# Antibody Fv variants against a Porphyromonas MmcQ-like protein

The target was an MmcQ-like protein from Porphyromonas: MNGISQIDELCRQLPYCEADAPFGPEVVTYRLSRRIFALLWLEHDPGMVSLKVNPDLIEPLLDRHSDLQPAFHLNKKHWIQLELPTSESEEWIARLLRHSYAQVWRKLPKVQQRLLPLGIEIYNQAQNEQDLL

The starting Fv, with heavy (HC) and light (LC) chains each numbered sequentially, was: VH: QITLKESGPTLVKPTQTLTLTCTVSGFSLEDYEINWIRQPPGKALEWLGVIILPDLKQYNAAFMSRLTITKDNSKNQVVLTMNNMDPVDTATYYCARPDKSIKRNYFAYWGQGTLVTVSS VL: DIQMTQSPSSLSASVGDRVTITCKASQDIRDWLAWYQQKPGKAPKLLIYDATSRFTGVPDRFSGSGYGTDFTFTISSLQPEDIATYFCQQVSFKSTTFGQGTKLEIK

Computed backbone of the complex, before any changes:
Amino acid sequence: MNGISQIDELCRQLPYCEADAPFGPEVVTYRLSRRIFALLWLEHDPGMVSLKVNPDLIEPLLDRHSDLQPAFHLNKKHWIQLELPTSESEEWIARLLRHSYAQVWRKLPKVQQRLLPLGIEIYNQAQNEQDLL
Amino acid sequence: QITLKESGPTLVKPTQTLTLTCTVSGFSLEDYEINWIRQPPGKALEWLGVIILPDLKQYNAAFMSRLTITKDNSKNQVVLTMNNMDPVDTATYYCARPDKSIKRNYFAYWGQGTLVTVSS
Amino acid sequence: DIQMTQSPSSLSASVGDRVTITCKASQDIRDWLAWYQQKPGKAPKLLIYDATSRFTGVPDRFSGSGYGTDFTFTISSLQPEDIATYFCQQVSFKSTTFGQGTKLEIK
């Protein structure tokens, strides 16, 4: 089963990822160029990670994955949460994290995107959204 | 140069709603959380809340029933709304943000503060 | 909420003195603590973060120590410009809270 430590490791493997804790030690935020793509809730029971997703995928994802839930404290049109630990494969989790990263990367100003060339690779890897379903 | 500036000063009557605007420059609001803190005359600082994303915020439990913080990235503005003001809410109100290099919510940059007076 | 109890509430010291101020947290906050200086009519200034680290531009006479519940702020040699009120701050998910402050005056 994949838990908090695995999510943290996978987030930190994404290029340019910076982790911080603006709320205090109970939540880790993972950012690309200061924009949040994941929140890891360390002292919630169950643990969870909140991720940004294409709004069109929210309902299909919730229908197909029992460990996914509508986001708590976040805009449910743009955010979903994965309960931890999860039986979902590490590969699927990595695809979901790359998807969230890509949602943030695509909204960066173009000059900033050019300064972050490894982000283009993650964005391209995330373009087949059907792989998440 | 990083700046934050609160609107006002403001006089409100008891029961009225306070609205304060924090206008920022020198950084993008998409990149930084904004906090509201107040200080009653001669008293300690009180943290009111933080907004990170338009839909990601945390309020001090003592104020959450009457407090709303909103963020408009296109206008470089964060707005505090506090309902049902009382004379005990008289204070200097500040907006503040963390430093780029610090990963925890400590307030490196502050507005100059704005006096809010609640009286008949 | 986590309560921060700061002591003393006021103190007077001479230029050149070593000054020590303490904060005690009502529960373990690890090193999630900051110290601020505030002069009358001004916003607070961040001095120390993560219990022990000096913020940019802060003179090395200011230092912090502690972990868990007991924290100390020290001015190694008091200067005239250090007259101010000093506050600690803890950070947690549910809230952040400040100590009630220590007013520092020159004798």

All structures and binding outcomes reported here were computed rather than measured.

## HC D55E and HC L56Y

In CDR-H2, HC D55 rested against target residues L74 and N75 and hydrogen-bonded to the N75 backbone, while HC L56 touched target F23, L39 and L74. In simulations of the complex, the variant combining HC D55E and HC L56Y was predicted to bind less favorably than the starting design, which remained the current lead. No reliable pose emerged, so contacts could not explain the loss, and neither mutation could be singled out.

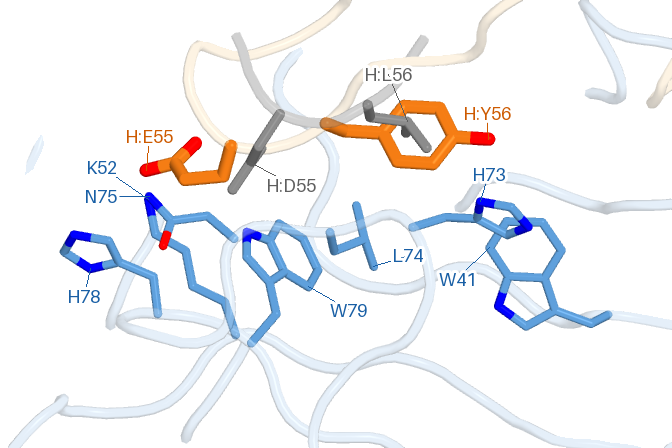
HC D55E and HC L56Y, with old side chains gray, new ones orange, and target W41, K52, H73, L74, N75, H78 and W79 blue. Here and below, any dashes link polar atoms that lie close in one sampled model; the text follows the consensus of the predictions, so the two can differ.

## HC D55N

HC D55N replaced the aspartate beside target L74 and N75 with a neutral amide. Per the model, this probably impaired recognition severely, and the mutation was discarded. The complex could not be modelled confidently, but the similar size of the two residues suggested that the carboxylate itself mattered.

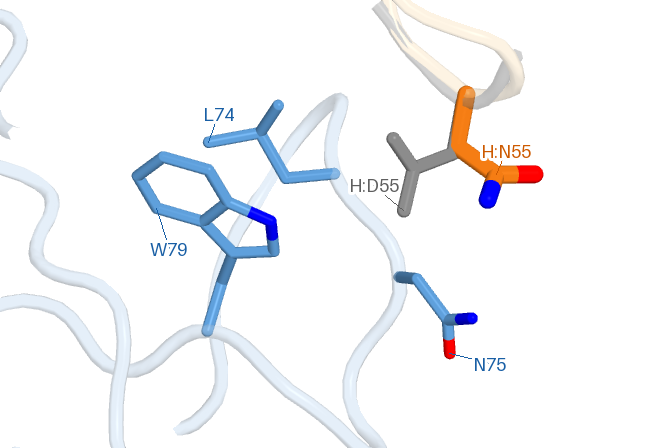
HC D55N beside target L74, N75 and W79.

## HC D55Y

HC D55Y put an aromatic ring in place of the same aspartate, next to target N75. According to the structural model, predicted binding decreased sharply, and the current lead stood. The binding geometry was again uncertain; loss of charge, shared with asparagine, was a plausible cause, perhaps compounded by bulk.

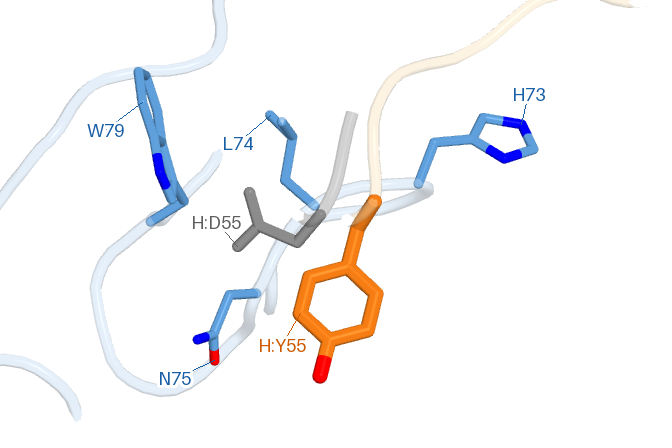
HC D55Y beside target H73, L74, N75 and W79.

## HC Q58F

HC Q58, also in CDR-H2, lay against target F23. Predicted binding after HC Q58F moved upward, and this design became the current lead. The phenylalanine reached both F23 and W41 of the target, while HC N105 shifted from target P22 to F23 and HC K103 lost a backbone hydrogen bond with target A21. A nonpolar ring probably suited this aromatic patch better than a polar amide.

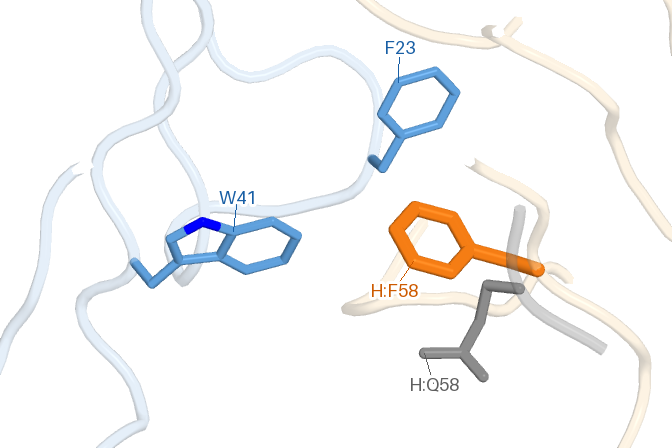
HC Q58F with target F23 and W41.

## HC L53E and HC K100D

HC L53E replaced a leucine that touched target W79, and HC K100D reversed the charge of a CDR-H3 lysine with no persistent target contact. The variant was predicted to bind better and was kept as the current lead.

HC E53 formed a salt bridge with target K52 and a hydrogen bond to the target I36 backbone, while HC D100 paired with target R34. HC D55 also gained contacts with target H78 and W79. Both new acids probably complemented the basic surface, although their contributions were not separated.

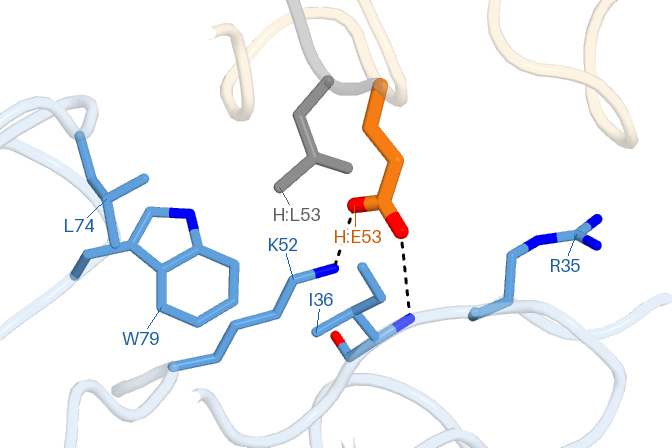
HC L53E among target R35, I36, K52, L74 and W79.

## HC D31Y

In CDR-H1, HC D31 formed a salt bridge with target R35 and hydrogen-bonded through its backbone to target R34. With HC D31Y swapped in, predicted binding ended up much like that of the current lead, which was retained. Tyrosine preserved the backbone bond and leaned against target R34, possibly offsetting the lost salt bridge.

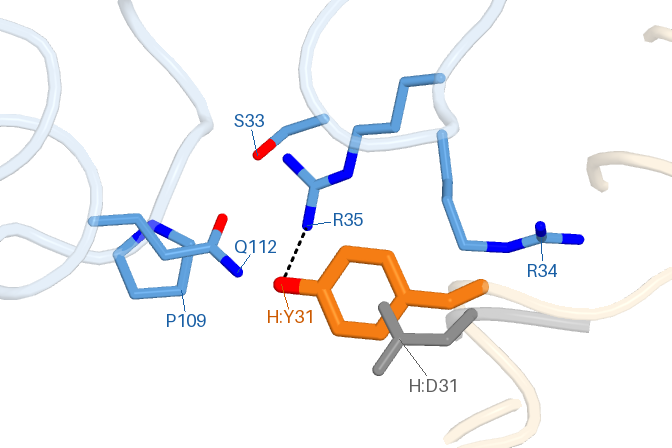
HC D31Y near target S33, R34, R35, P109 and Q112.

## HC E53D and HC F58V

HC E53D shortened the acid that engaged target K52 and I36, while HC F58V removed the ring contacting target F23, L39, W41 and L74. In simulations, this variant was predicted to bind less favorably than the current lead and was set aside.

HC D53 only grazed target K52, which now paired with HC D55, and HC V58 made no lasting contact. Both side chains seemed too short for their former partners, though either could have driven the loss.

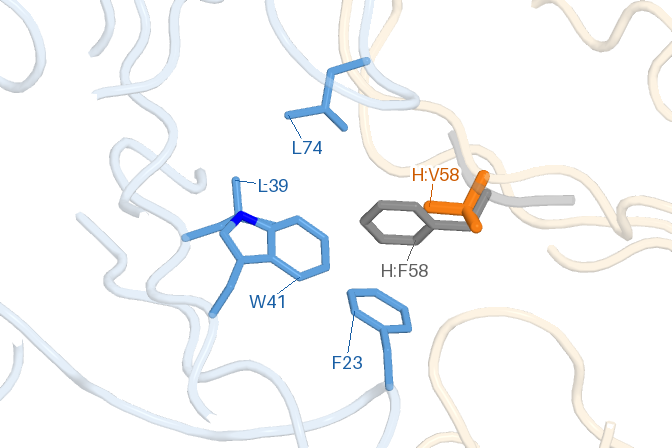
HC F58V with target F23, L39, W41 and L74.

## HC D55E and LC W32R

HC D55E lengthened the acid fitted against target N75, H78 and W79, and LC W32R replaced a CDR-L1 tryptophan resting on target G24 and P25. Per the model, the pair probably impaired recognition, and neither was adopted.

HC E55 still touched target N75 but lost its hydrogen bonds. LC R32 kept contact with target G24 and bonded to the A21 backbone, but left P25. An overlong acid, a missing ring over the proline, or both may have been responsible.

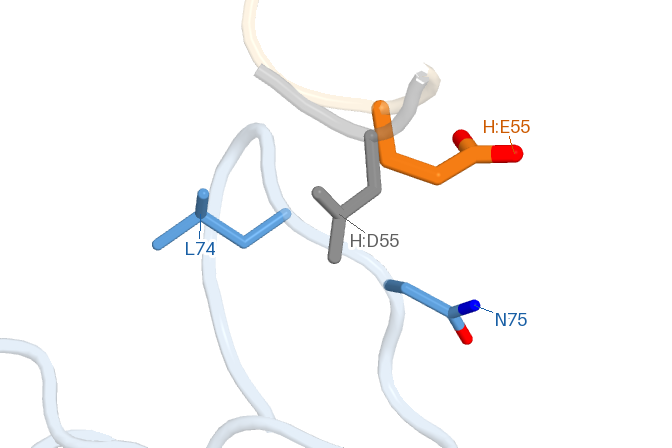
HC D55E near target L74 and N75, with the old binder superimposed on the new pose.

## HC F58R

HC F58R substituted a flexible cation for the ring among target F23, L39, W41 and L74. According to the structural model, predicted binding decreased, so phenylalanine stayed. Arginine still touched target F23 and hydrogen-bonded to H73, but this apparently did not compensate for losing the broader hydrophobic packing.

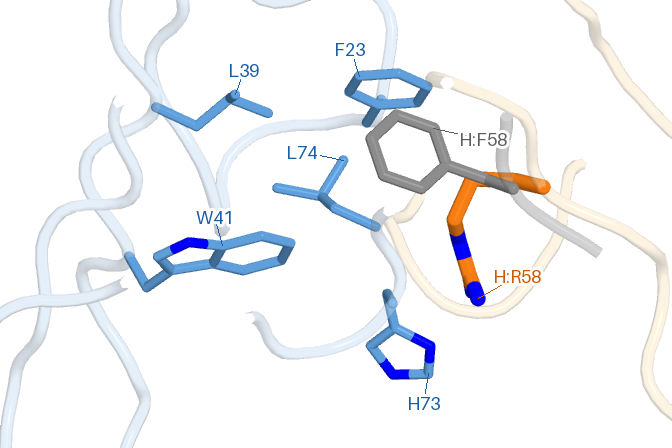
HC F58R with target F23, L39, W41, H73 and L74.

## HC L56I and LC R30N

HC L56 sat against target I36, L74 and W79, whereas LC R30 only brushed target P25. After HC L56I and LC R30N, modelled binding moved neither clearly up nor down, leaving the current lead in place.

Isoleucine kept the same partners, and LC N30 had no stable contact. HC E53 lost its salt bridge with target K52 but gained contact with R35, and HC I52 reached target I36. These rearrangements may have balanced out.

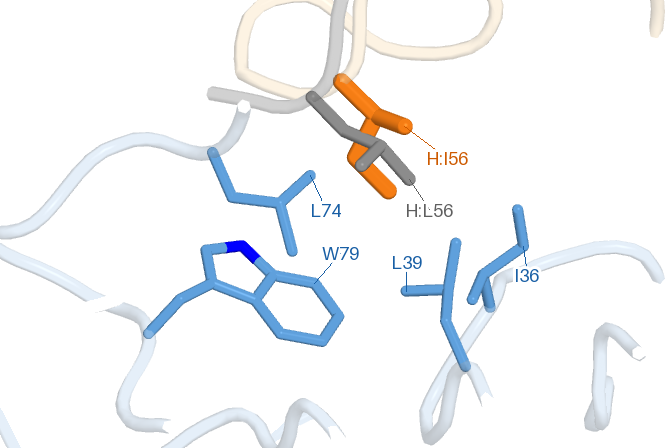
HC L56I among target I36, L39, L74 and W79.

## LC W32F and LC V91L

LC W32F reduced the ring over target G24 and P25, while LC V91L extended a CDR-L3 side chain touching target F23. This variant was kept as the current lead, with better predicted binding.

LC F32 covered target A21 as well as G24 and P25, and LC L91 stayed on F23. Nearby, HC R104 gained contact with target P22, and LC S92 hydrogen-bonded to target E26. Together, the mutations probably seated this target loop more snugly.

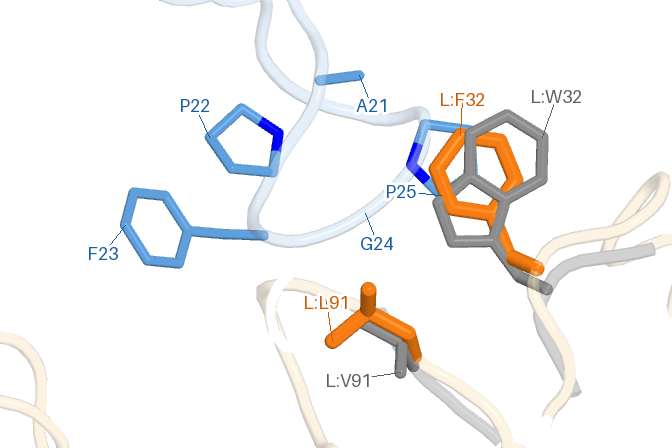
LC W32F and LC V91L along target A21, P22, F23, G24 and P25.

## HC E33I

HC E33, in CDR-H1, formed a salt bridge with target R31. With HC E33I swapped in, the Fv was predicted to bind about as well as the current lead, which was retained. Isoleucine touched target F23 instead, and HC K103 lost contact with target D20. Hydrophobic packing may have made up for the missing ion pair.

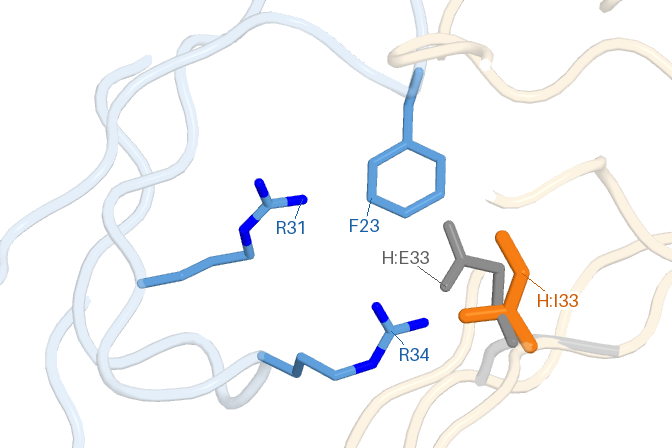
HC E33I with target F23, R31 and R34.

## HC R104Y and LC F32G

HC R104Y replaced the arginine against target P22, and LC F32G removed the side chain covering target A21, G24 and P25. In simulations, the variant was predicted to bind far less favorably than the current lead and was dropped. No dependable pose was available to explain why. Glycine may have left the target loop unsupported, but an effect of the tyrosine could not be excluded.

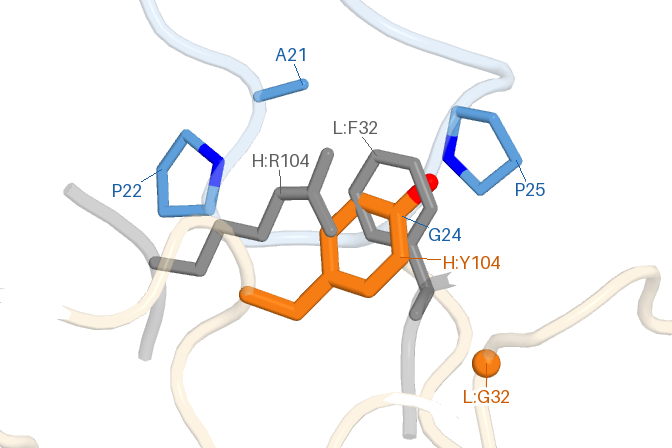
HC R104Y and LC F32G near target A21, P22, G24 and P25.

## HC L56V

HC L56V shortened the leucine contacting target I36, L74 and W79. Per the model, it probably left recognition intact, and the current lead was unchanged. Valine lost target I36 but kept L74 and W79, which apparently sufficed.

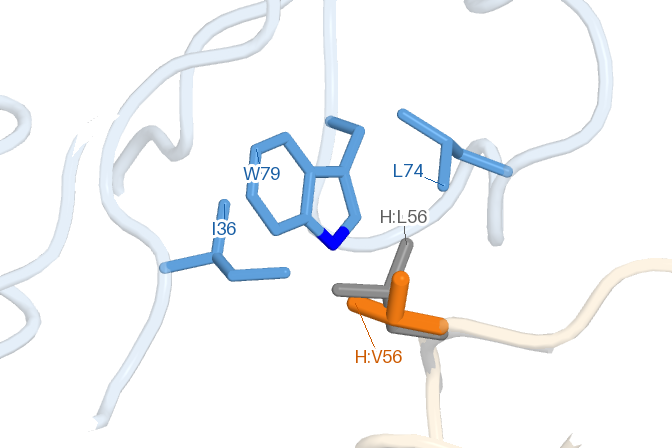
HC L56V with target I36, L74 and W79.

## The combined mutations

The best design overall carried HC L53E, HC Q58F, HC K100D, LC W32F and LC V91L. It was predicted to bind far better than the starting Fv, with a confidently modelled interface.

Its sequence was: VH: QITLKESGPTLVKPTQTLTLTCTVSGFSLEDYEINWIRQPPGKALEWLGVIIEPDLKFYNAAFMSRLTITKDNSKNQVVLTMNNMDPVDTATYYCARPDDSIKRNYFAYWGQGTLVTVSS VL: DIQMTQSPSSLSASVGDRVTITCKASQDIRDFLAWYQQKPGKAPKLLIYDATSRFTGVPDRFSGSGYGTDFTFTISSLQPEDIATYFCQQLSFKSTTFGQGTKLEIK

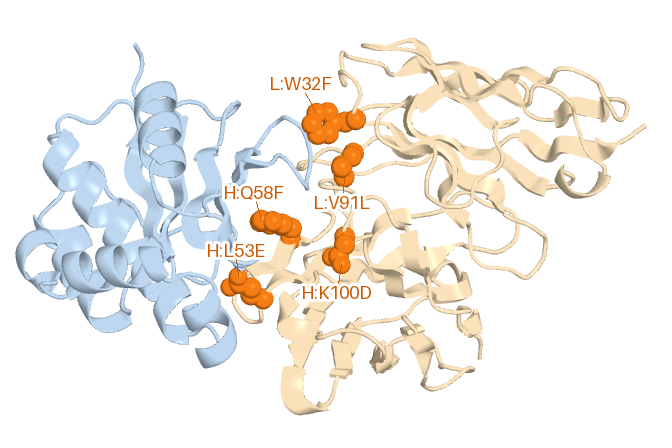
The whole final complex, with the target pale blue, the binder pale orange, and side chains differing from the start as orange spheres.

Around target F23, the predictions favored nonpolar packing, with phenylalanine at HC 58 also reaching target W41 and L74, and HC V50 and HC I52 alongside. Phenylalanine at LC 32 together with leucine at LC 91 suited the target loop from A21 to P25, which HC N105 and LC F93 held through backbone hydrogen bonds.

Elsewhere, they favored acids: aspartate at HC 55 beside target N75, H78 and W79, and glutamate at HC 53 near target K52. The latter came with HC D100, whose salt bridge did not persist in the final model. HC 56 accepted leucine, isoleucine or valine, and HC 31 and HC 33 could each trade a salt bridge for packing.

The predictions argued against neutralizing HC D55 or placing arginine at HC 58. Less certainly, since these mutations were tested only in pairs, they disfavored lengthening HC 55, shortening HC 53 and HC 58, placing tyrosine at HC 56 or HC 104, and removing the aromatic ring at LC 32.